Q: The target is a thioesterase from an Oceanospirillaceae bacterium, with this sequence: MISLEQLKKDYVDVIPVVVKWGEMDAFQHVNNTVYIRYIEDGRLGIFERLGMAEDLRATNKGPIFASITCDYLAPVTYPDTVWVASNIQQTSDKKITLEQVIYSEKLGKLAAKATSLCIYYDYQALRSCEITKNISQALDELNS
The binder is a small helical protein, and it starts as: SAVFGRLLDRYMERFFENLSPREAFRAFMRLQDELVQRAEELRRRGRDDDDDEALERFAEEQARRLEEELRRQ

Predicted starting complex, target first:
């Protein structure tokens, strides 16, 4: 059993997302596609924290989303607040891997677990590229 | 494809010109994901000649949706 306090110790970035009534399907549960959007919110949040928005503007280089695997562990229902917890690592000169979970306040447990792969991409040259020095340095500092 | 790359460059410029860096980054990352998925769907159908125009229309539709969503935040 994991608590929100332990989640914040185990993950470098943890954000809340309020479950909305409109995210419920006909069976009164959050649809699996919405879980993916919660995971995306966490991913974009940690990318922004690393300075990727400014770095993309300056260099024309940034992540391209390559793949995700997601295990759906428990149904989420309105009302709730979920917490998207993220760990992120540079796993090659071009690759960033995220390990993320969704924690439900209401259920008191993990509702989903995901692994995501991003590849750094040069949007001007239209090919994969090395992660920029600024972002590699920010990743090192975040994980130090 | 050359069209795919030009679309990404065009919408990156549009978003960073019209939105804050945080908003532009979110919009662009989401647009990119949508475009990749759409391009893959079109390729699986085996229709190459019309794919560029379909992708351009889809890109504009998604860009407007994303800009509208961000204004409402």
């Amino acid at each position: 059993m994991i608590s929100l306090e332990q989640l914040k110790k185990d993950y470098v970035d943890v954000i809340p997302v309020v479950v909305k009534w409109g995210e419920m399907d006909a069976f009164q549960h959050v649809n699996n596609t919405v879980y993916i959007r919660y995971i995306e919110d966490g991913r974009l949040g940690i990318f922004e924290r690393l300075g990727m928005a400014e770095d993309l503007r300056a260099t024309n280089k940034g992540p391209i989303f390559a793949s995700i695997t997601c295990d759906y562990l428990a149904p989420v229902t309105y009302p709730d607040t979920v917490w998207v917890a993220s760990n992120i690592q540079q796993t090659s000169d071009k690759k960033i891997t995220l390990e993320q979970v969704i924690y439900s306040e209401k259920l008191g447990k993990l509702a989903a677990k995901a692994t995501s792969l991003c590849i750094y991409y040069d949007y001007q040259a239209l090919r994969s590229c090395e992660i920029t020095k600024n972002i590699s340095q920010a990743l090192d500092e975040l994980n130090s | 494809s050359a069209v795919f790359g030009r679309l990404l460059d065009r919408y990156m410029e549009r978003f960073f010109e019209n939105l804050s860096p945080r908003e532009a980054f979110r919009a662009f990352m989401r647009l990119q994901d949508e475009l990749v998925q759409r391009a893959e769907e079109l390729r699986r159908r085996g229709r190459d000649d019309d794919d560029d125009e379909a992708l351009e229309r889809f890109a504009e539709e998604q860009a407007r949706r994303l800009e509208e969503e961000l204004r409402r935040q």
Which parts of the two meet?

A: On the target, one side of the site is helical: Glu40, Asp41, Leu44, Phe47, Glu48, Met52, Ala53, Leu56 and Arg57. Beside it lie strand residues Pro63, Ile64, Phe65, Tyr121 and Leu126, and loop residues Asn60, Tyr123 and Gln124. So the surface has greasy patches, exposed aromatic rings and a cluster of acids. The binder covers it with its first two helices. From helix 1, Leu8 meets target Tyr123, Met12 meets Leu56 and Asn60, and Phe16 meets Leu56 and Arg57. From helix 2, Phe25 and Phe28 fill greasy ground, while Arg22, Arg26 and Arg30 face the acids. All of this, structures and binding outcomes alike, is computed; none of it has been measured.

Q: Take helix 2 first, with the substitution R30N. What does Arg30 do beforehand?

A: Binder Arg30 lies against target Glu40 and forms salt bridges with Glu40 and Asp41. With Asn there, predicted affinity decreases sharply, so the starting design stays the best so far. The model no longer places residue 30 reliably enough to read its contacts. A likely reason is charge: Asn is neutral and shorter, so it cannot replace a salt bridge to either acid.

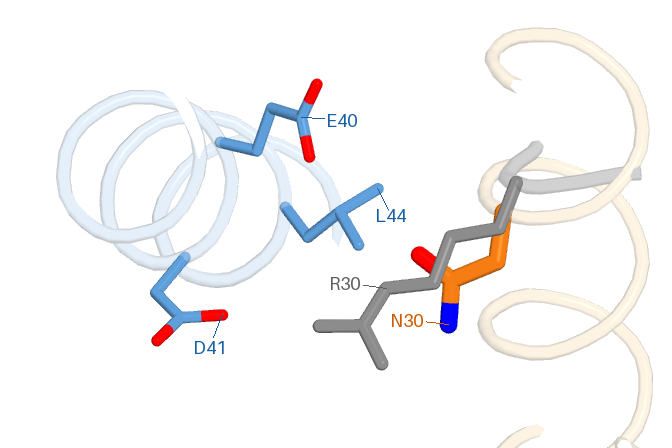
R30N, with the old side chain in gray, the new one in orange and target residues Glu40, Asp41 and Leu44 in blue. In every panel, a dashed line is a polar contact in that particular model; only those that persist from model to model count as bonds in the text.

Q: The next step is F4Y, near the start of helix 1. Does Phe4 touch the target?

A: Not in any lasting way. Even so, the substitution brings a predicted gain, and F4Y is carried forward. Tyr4 has no lasting contact either. Elsewhere, Met12 and Met29 now reach target Tyr123, while Leu8 loses its contact there and Gln32 loses its hydrogen bond to the same residue. The contacts don't show how a residue away from the interface produces the gain.

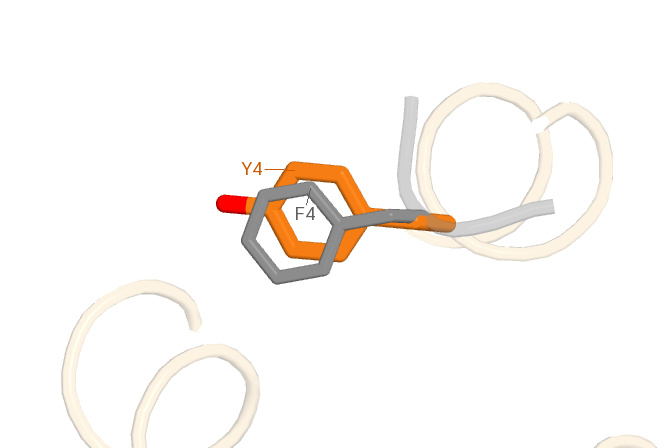
F4Y, with no target residue close enough to be drawn.

Q: Now D9S/A39I, one substitution on each of the first two helices. What are Asp9 and Ala39 doing?

A: Neither has a steady partner on the target. With both changed, the modelled interface improves, and the pair joins the best design so far. Ser9 now hydrogen-bonds through its side chain to the backbone of target Tyr123 and rests against that residue. Leu8 regains Tyr123 and adds Ile64, although Arg22 no longer lies against Glu48. Losing a negative charge and gaining a small polar group may suit this spot, but the two substitutions came together, so neither can be given the credit. Ile39 still touches nothing steadily.

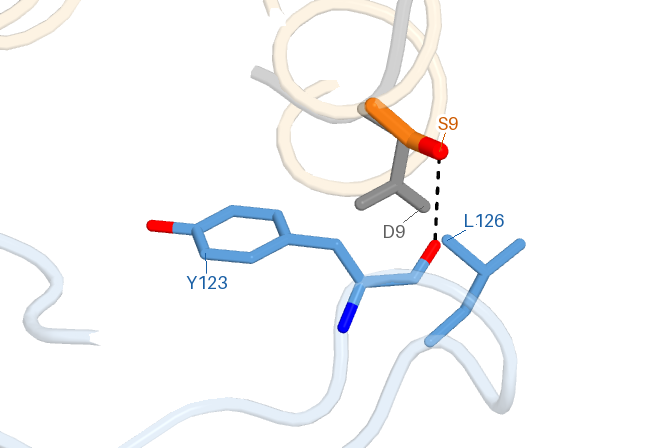
D9S, with the old binder laid onto the new pose and target residues Tyr123 and Leu126 drawn.

Q: The next step is M12I/Q32A. Gln32 looks busy, doesn't it?

A: It does. Its side chain hydrogen-bonds to the backbone of target Pro63 and Phe65, and it also lies against Ile64. Met12, on helix 1, sits against Leu56 and Tyr123. Replacing both is predicted to strengthen binding, so this pair is kept too. The binder shifts on the target: Ile12 settles against Leu56 and Asn60, and Ala32 against Tyr123. Phe16 picks up Ala53, Arg22 returns to Glu48 and Met29 to Tyr123, while Ser9 gives up its hydrogen bond. Perhaps the smaller Ala32 allows a closer fit that outweighs the lost hydrogen bonds, but the share of each substitution is unknown.

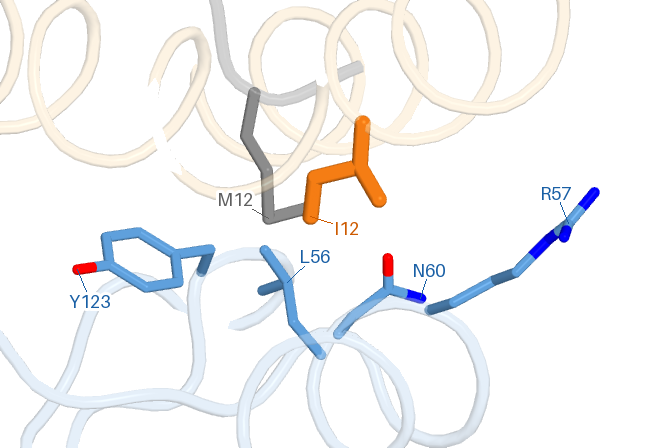
M12I, with target residues Leu56, Arg57, Asn60 and Tyr123 drawn.

Q: What about I12L/F25I, which trades one greasy side chain for another at two positions?

A: Ile12 touches target Leu56 and Asn60. Phe25, on helix 2, is far more involved, spanning Phe47, Glu48, Met52, Ala53 and Leu56. The double change is expected to be a much weaker binder, and it is dropped. Leu12 keeps only Leu56, and Ile25 keeps only Ala53. Phe16 also loses Leu56, and Arg26 swaps its salt bridge with Glu48 for one with Glu40. Ile is smaller than Phe and has no ring, which may be why so much of that contact disappears, though Leu12 could contribute to the loss.

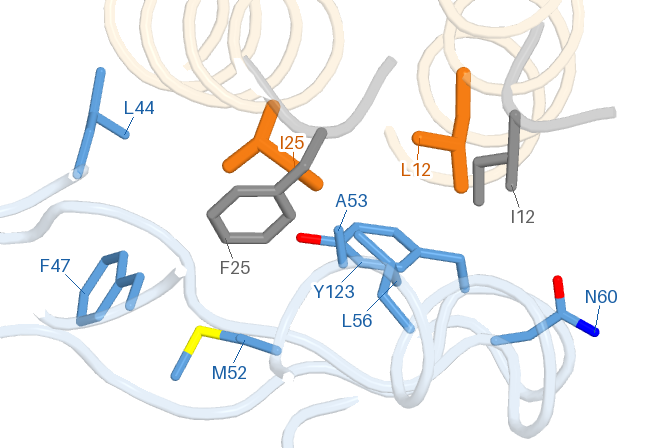
I12L/F25I, with target residues Leu44, Phe47, Met52, Ala53, Leu56, Asn60 and Tyr123 drawn.

Q: A63V moves to helix 3. Is that anywhere near the target?

A: No, Ala63 has no steady contact with it. The step still gives a predicted loss, a plain one, and Ala63 stays. Val63 doesn't touch the target either, and no other contact changes, so the interface offers no explanation. An effect within the binder itself is possible, but these contacts can't show it.

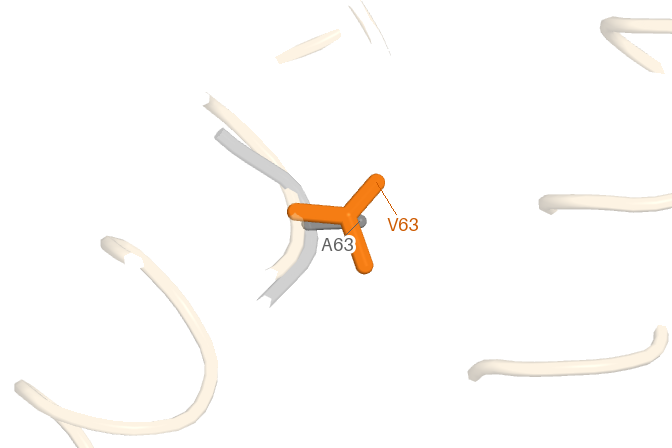
A63V, with no target residue close enough to be drawn.

Q: What if the same A63V is joined by E40R, at the far end of helix 2?

A: The binder's own Glu40, not to be confused with the target's, only grazes target Tyr121. Together the two substitutions make the modelled interface deteriorate badly, more than A63V does alone, and the best design so far is unchanged. Arg40 grazes Tyr121 just as Glu40 did, and Tyr4 gains a contact with Leu126. Nothing in those contacts accounts for so large a drop.

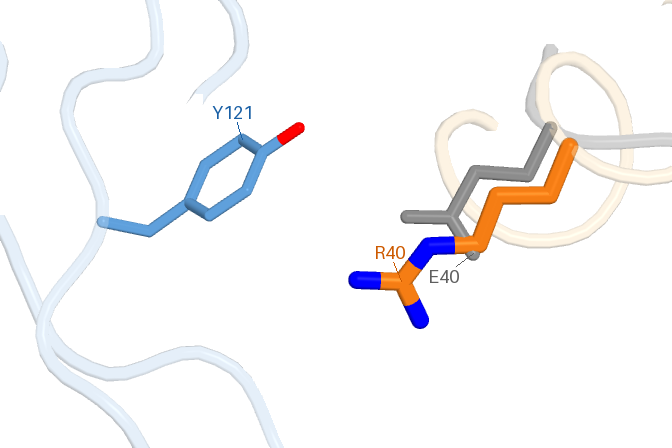
E40R, with target residue Tyr121 drawn.

Q: Then E40R comes back, this time with R43A. What does Arg43 contribute?

A: Very little: it brushes target Leu126. This time predicted affinity holds level, so there is no reason to adopt the pair. Arg40 skims Ile64 as well as Tyr121, and Ala43 has no steady contact. Both positions sit at the edge of the interface, which fits the lack of effect. It also suggests that E40R isn't harmful in every setting, so its part in the previous step stays open.

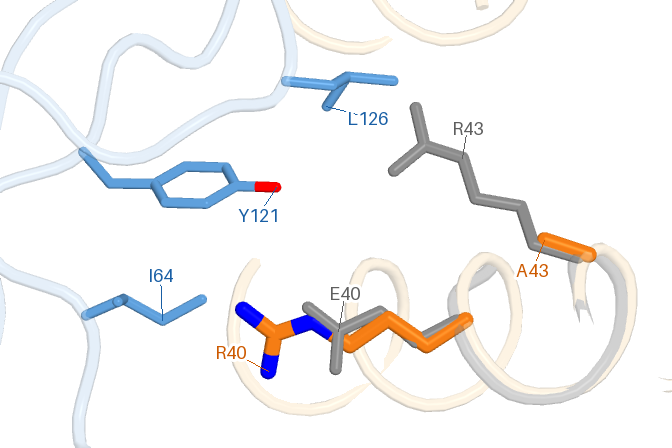
E40R/R43A, with target residues Ile64, Tyr121 and Leu126 drawn.

Q: Next, L8T/V36A trims one greasy residue on each helix. What do they hold?

A: Leu8 lies against target Tyr123. Val36, on helix 2, touches Ile64, Tyr121 and Tyr123. The trimmed version is predicted to weaken binding, and both residues are kept as they were. Thr8 still meets Tyr123, but Ala36 has lost all three of its partners. Ile12 also moves off Leu56 and Asn60 onto Tyr123, and Phe16 loses Ala53. The smaller Ala probably can't cover what Val covers, though Thr8, being more polar, may also play a part.

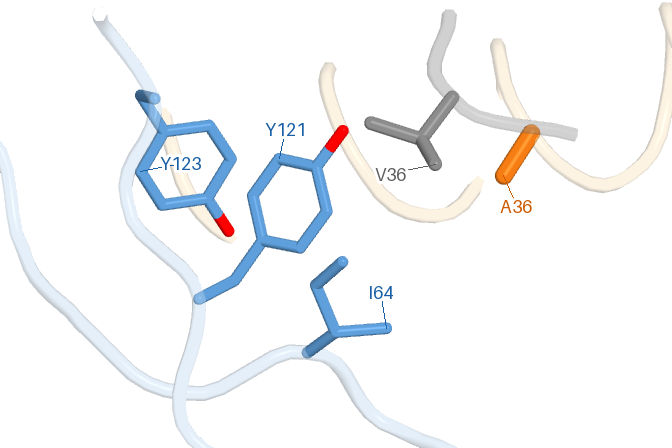
V36A, with target residues Ile64, Tyr121 and Tyr123 drawn.

Q: V36A appears again, now with R38I. Is Arg38 in contact?

A: Arg38 has no steady contact with the target, while Val36 has the same three partners as before. The outcome is a large predicted loss, and the pair is set aside. Ala36 only grazes Ile64, and Ile38 touches nothing steadily. Lost greasy contact at position 36 is again a reasonable suspect, but R38I may add to the damage in a way the contacts don't reveal.

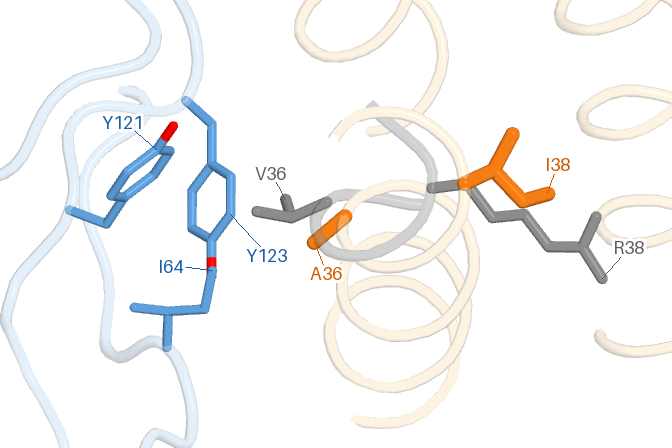
V36A/R38I, with target residues Ile64, Tyr121 and Tyr123 drawn.

Q: I12L also returns, now beside F28L. What is Phe28's role?

A: Phe28, on helix 2, bridges target Leu56 and Tyr123, and Ile12 sits on Leu56 and Asn60. With Leu at both positions, the design is expected to be a far weaker binder, so neither change is taken up. Leu28 just brushes Leu56, and Leu12 slides over to Tyr123. Phe16 loses Ala53, Ala32 loses Tyr123 and Val36 loses Ile64, though Phe25 gains Pro63. Losing the aromatic ring at 28 could explain part of this, but I12L is mixed in once more.

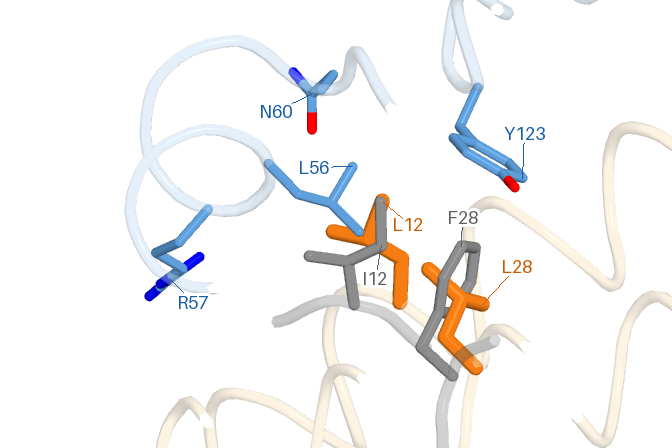
I12L/F28L, with target residues Leu56, Arg57, Asn60 and Tyr123 drawn.

Q: R22S removes a charge at the start of helix 2. Is that charge in use?

A: Yes, Arg22 has a salt bridge with target Glu48. Yet predicted affinity is essentially unchanged, and the best design so far keeps its Arg. Ser22 forms a hydrogen bond with Glu48, while Arg26 no longer lies against that residue but keeps its salt bridge to it. That may be why this charge can be spared: Glu48 still has a positive partner.

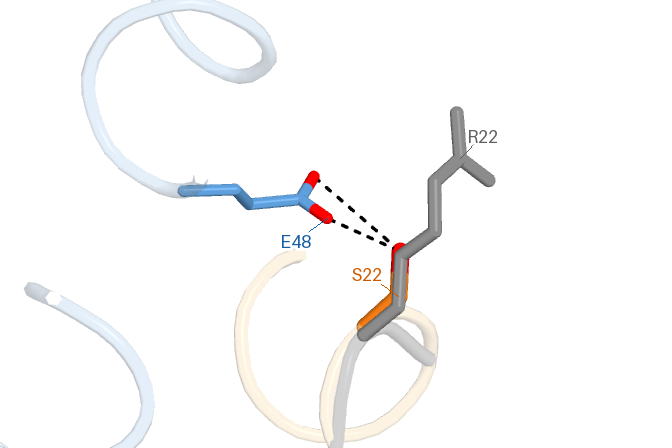
R22S, with target residue Glu48 drawn.

Q: G5R/I12W puts two much larger side chains on helix 1. What was there?

A: Gly5 grazes target Tyr123, Gln124 and Leu126, and Ile12 has its usual Leu56 and Asn60. The modelled interface deteriorates severely, and the larger pair is rejected. Arg5 does settle against Leu126, and Trp12 touches Leu56 and Arg57. In exchange, Phe16 loses Ala53, and Val36 loses both Tyr121 and Tyr123. Trp may simply be too bulky at position 12, but the contacts can't separate it from Arg5.

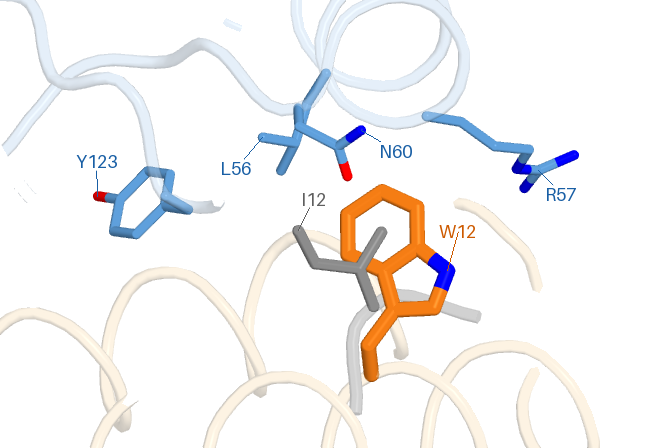
I12W, with target residues Leu56, Arg57, Asn60 and Tyr123 drawn.

Q: S1N/R43H works at the edges. Do Ser1 and Arg43 matter to the contact?

A: Each only skims target Leu126. Changing them makes no real difference to predicted binding, and the original residues remain. Asn1 sits more firmly against Leu126, His43 has no steady contact, and Arg26 loses its packing against Glu48. The small roles of both positions fit the flat result.

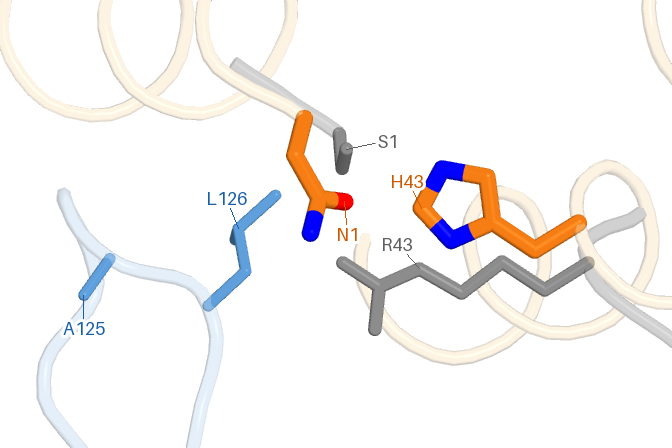
S1N/R43H, with target residues Ala125 and Leu126 drawn.

Q: I12Q/F16Y adds polar groups in the middle of helix 1. What does Phe16 touch by now?

A: Target Ala53, Leu56 and Arg57, next to Ile12 on Leu56 and Asn60. The design is predicted to bind about as well as before, so it doesn't replace the best one. Gln12 only skims Leu56, Arg57 and Asn60, and Tyr16 keeps just Arg57. Meanwhile, Tyr4 gains Leu126, Arg30 lies against Glu40, and the side chain of Asp33 hydrogen-bonds to the backbone of Phe65. Those gains may offset the losses. Tyr also keeps the aromatic ring at 16.

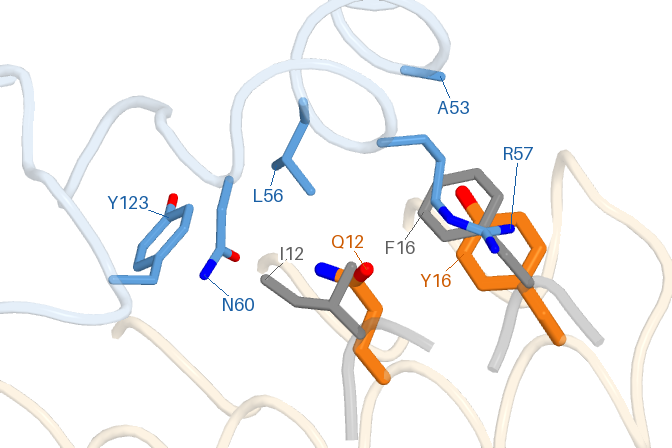
I12Q/F16Y, with target residues Ala53, Leu56, Arg57, Asn60 and Tyr123 drawn.

Q: S9Y/I12W tries two aromatic residues on helix 1. Where does Ser9 stand now?

A: Since the shift in pose, it only skims target Asn60 and Gln124. Two large rings here bring a steep predicted loss, and the pair goes no further. Tyr9 grazes Tyr123, and Trp12 holds Asn60 but not Leu56. Phe16 loses Ala53, and Val36 loses Tyr121 and Tyr123, the same neighbouring losses seen when Trp12 came with Arg5. Excess bulk is the likely common thread, though Trp12 has never been tried alone.

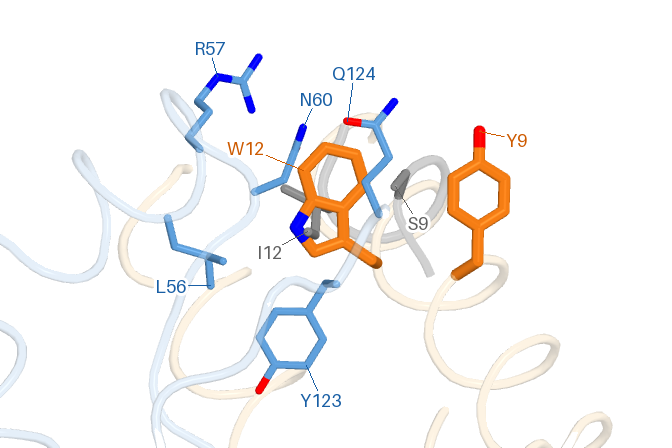
S9Y/I12W, with target residues Leu56, Arg57, Asn60, Tyr123 and Gln124 drawn.

Q: G5T/F16Q takes the ring away from position 16. How does that turn out?

A: Phe16 starts with Ala53, Leu56 and Arg57 on the target, and Gly5 with slight contacts to Tyr123, Gln124 and Leu126. Predicted affinity falls a long way, and Phe16 stays. Gln16 merely brushes Arg57, Thr5 merely brushes Leu126, and Ile12 loses Asn60. Gln is polar and has no ring, so it probably suits this greasy patch poorly, but G5T may share the blame.

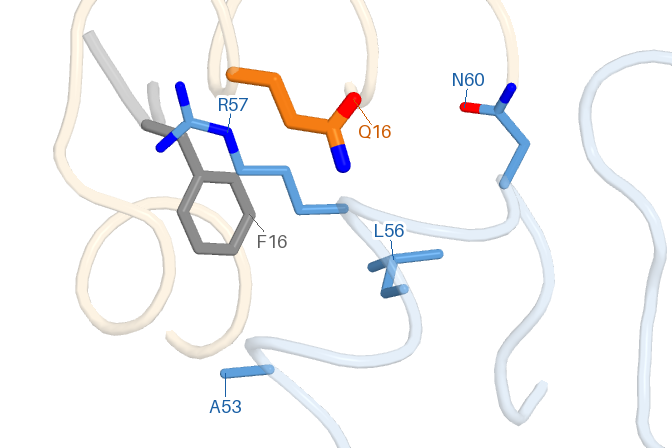
F16Q, with target residues Ala53, Leu56, Arg57 and Asn60 drawn.

Q: And A32L, which enlarges the small residue on helix 2?

A: Ala32 rests against target Tyr123. Leu32 is expected to be a weaker binder, by a plain margin, so Ala32 is retained. The new side chain does gain Ile64 beside Tyr123, but Met29 loses Pro63 and Tyr123, and Val36 loses Ile64. The larger residue probably crowds its neighbours, costing more contact than it adds.

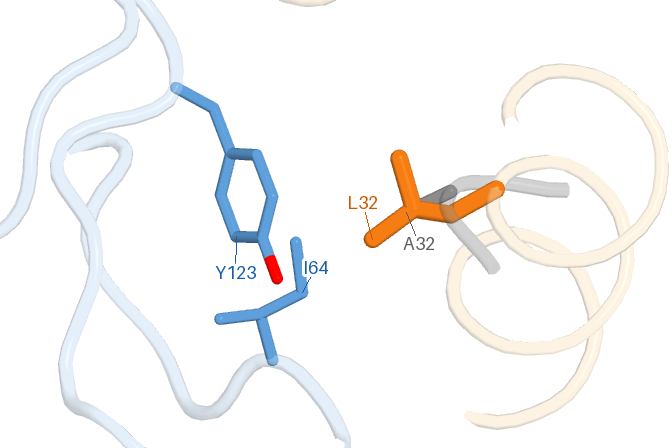
A32L, with target residues Ile64 and Tyr123 drawn.

Q: Which design comes out best overall?

A: The one carrying F4Y, D9S/A39I and M12I/Q32A. It is predicted to bind far more strongly than the starting design, and its modelled interface is a confident one. Its sequence is: SAVYGRLLSRYIERFFENLSPREAFRAFMRLADELVQRIEELRRRGRDDDDDEALERFAEEQARRLEEELRRQ

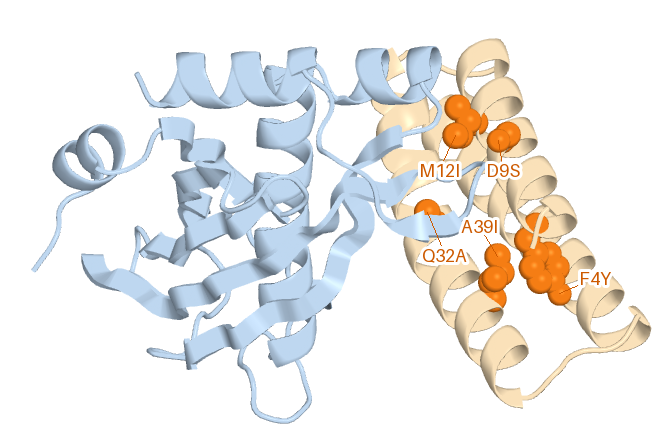
The whole final complex, with the target in pale blue, the binder in pale orange and the side chains that differ from the start as orange spheres.

Q: So what does this target want from a binder?

A: The predictions favor greasy side chains, mostly aromatic, over the patch around Leu56. Phe25 and Phe28 are best left alone: the versions with Ile25 or Leu28 lose heavily, although I12L was present both times. Position 16 seems to need an aromatic ring, since Tyr is tolerated alongside I12Q, while Gln alongside G5T is not.

Position 12 favors a side chain of moderate size. Ile is in the best design, Gln holds level beside F16Y, and both designs with Trp do badly, as do both with Leu, always with a partner change. Val36 looks worth keeping for Ile64, Tyr121 and Tyr123, as both designs with Ala there lose. Position 32 favors something small: Leu on its own is worse, and Ala arrived with a gain.

For the acids, Arg30 is the charge to protect, because Asn on its own costs a great deal. Arg22 is more replaceable, at least by Ser and with Arg26 still facing Glu48. At position 9, Ser came in with a gain and Tyr with a loss, so small looks safer than large, though neither was isolated.

At the rim, positions 1 and 43 appear to have room for change. Distance from the target is no guarantee of safety, however: F4Y helps and A63V hurts, and the contacts explain neither. What to avoid, then, is removing Arg30's charge, stripping greasy cover from the centre, or forcing bulk into positions 12 and 32.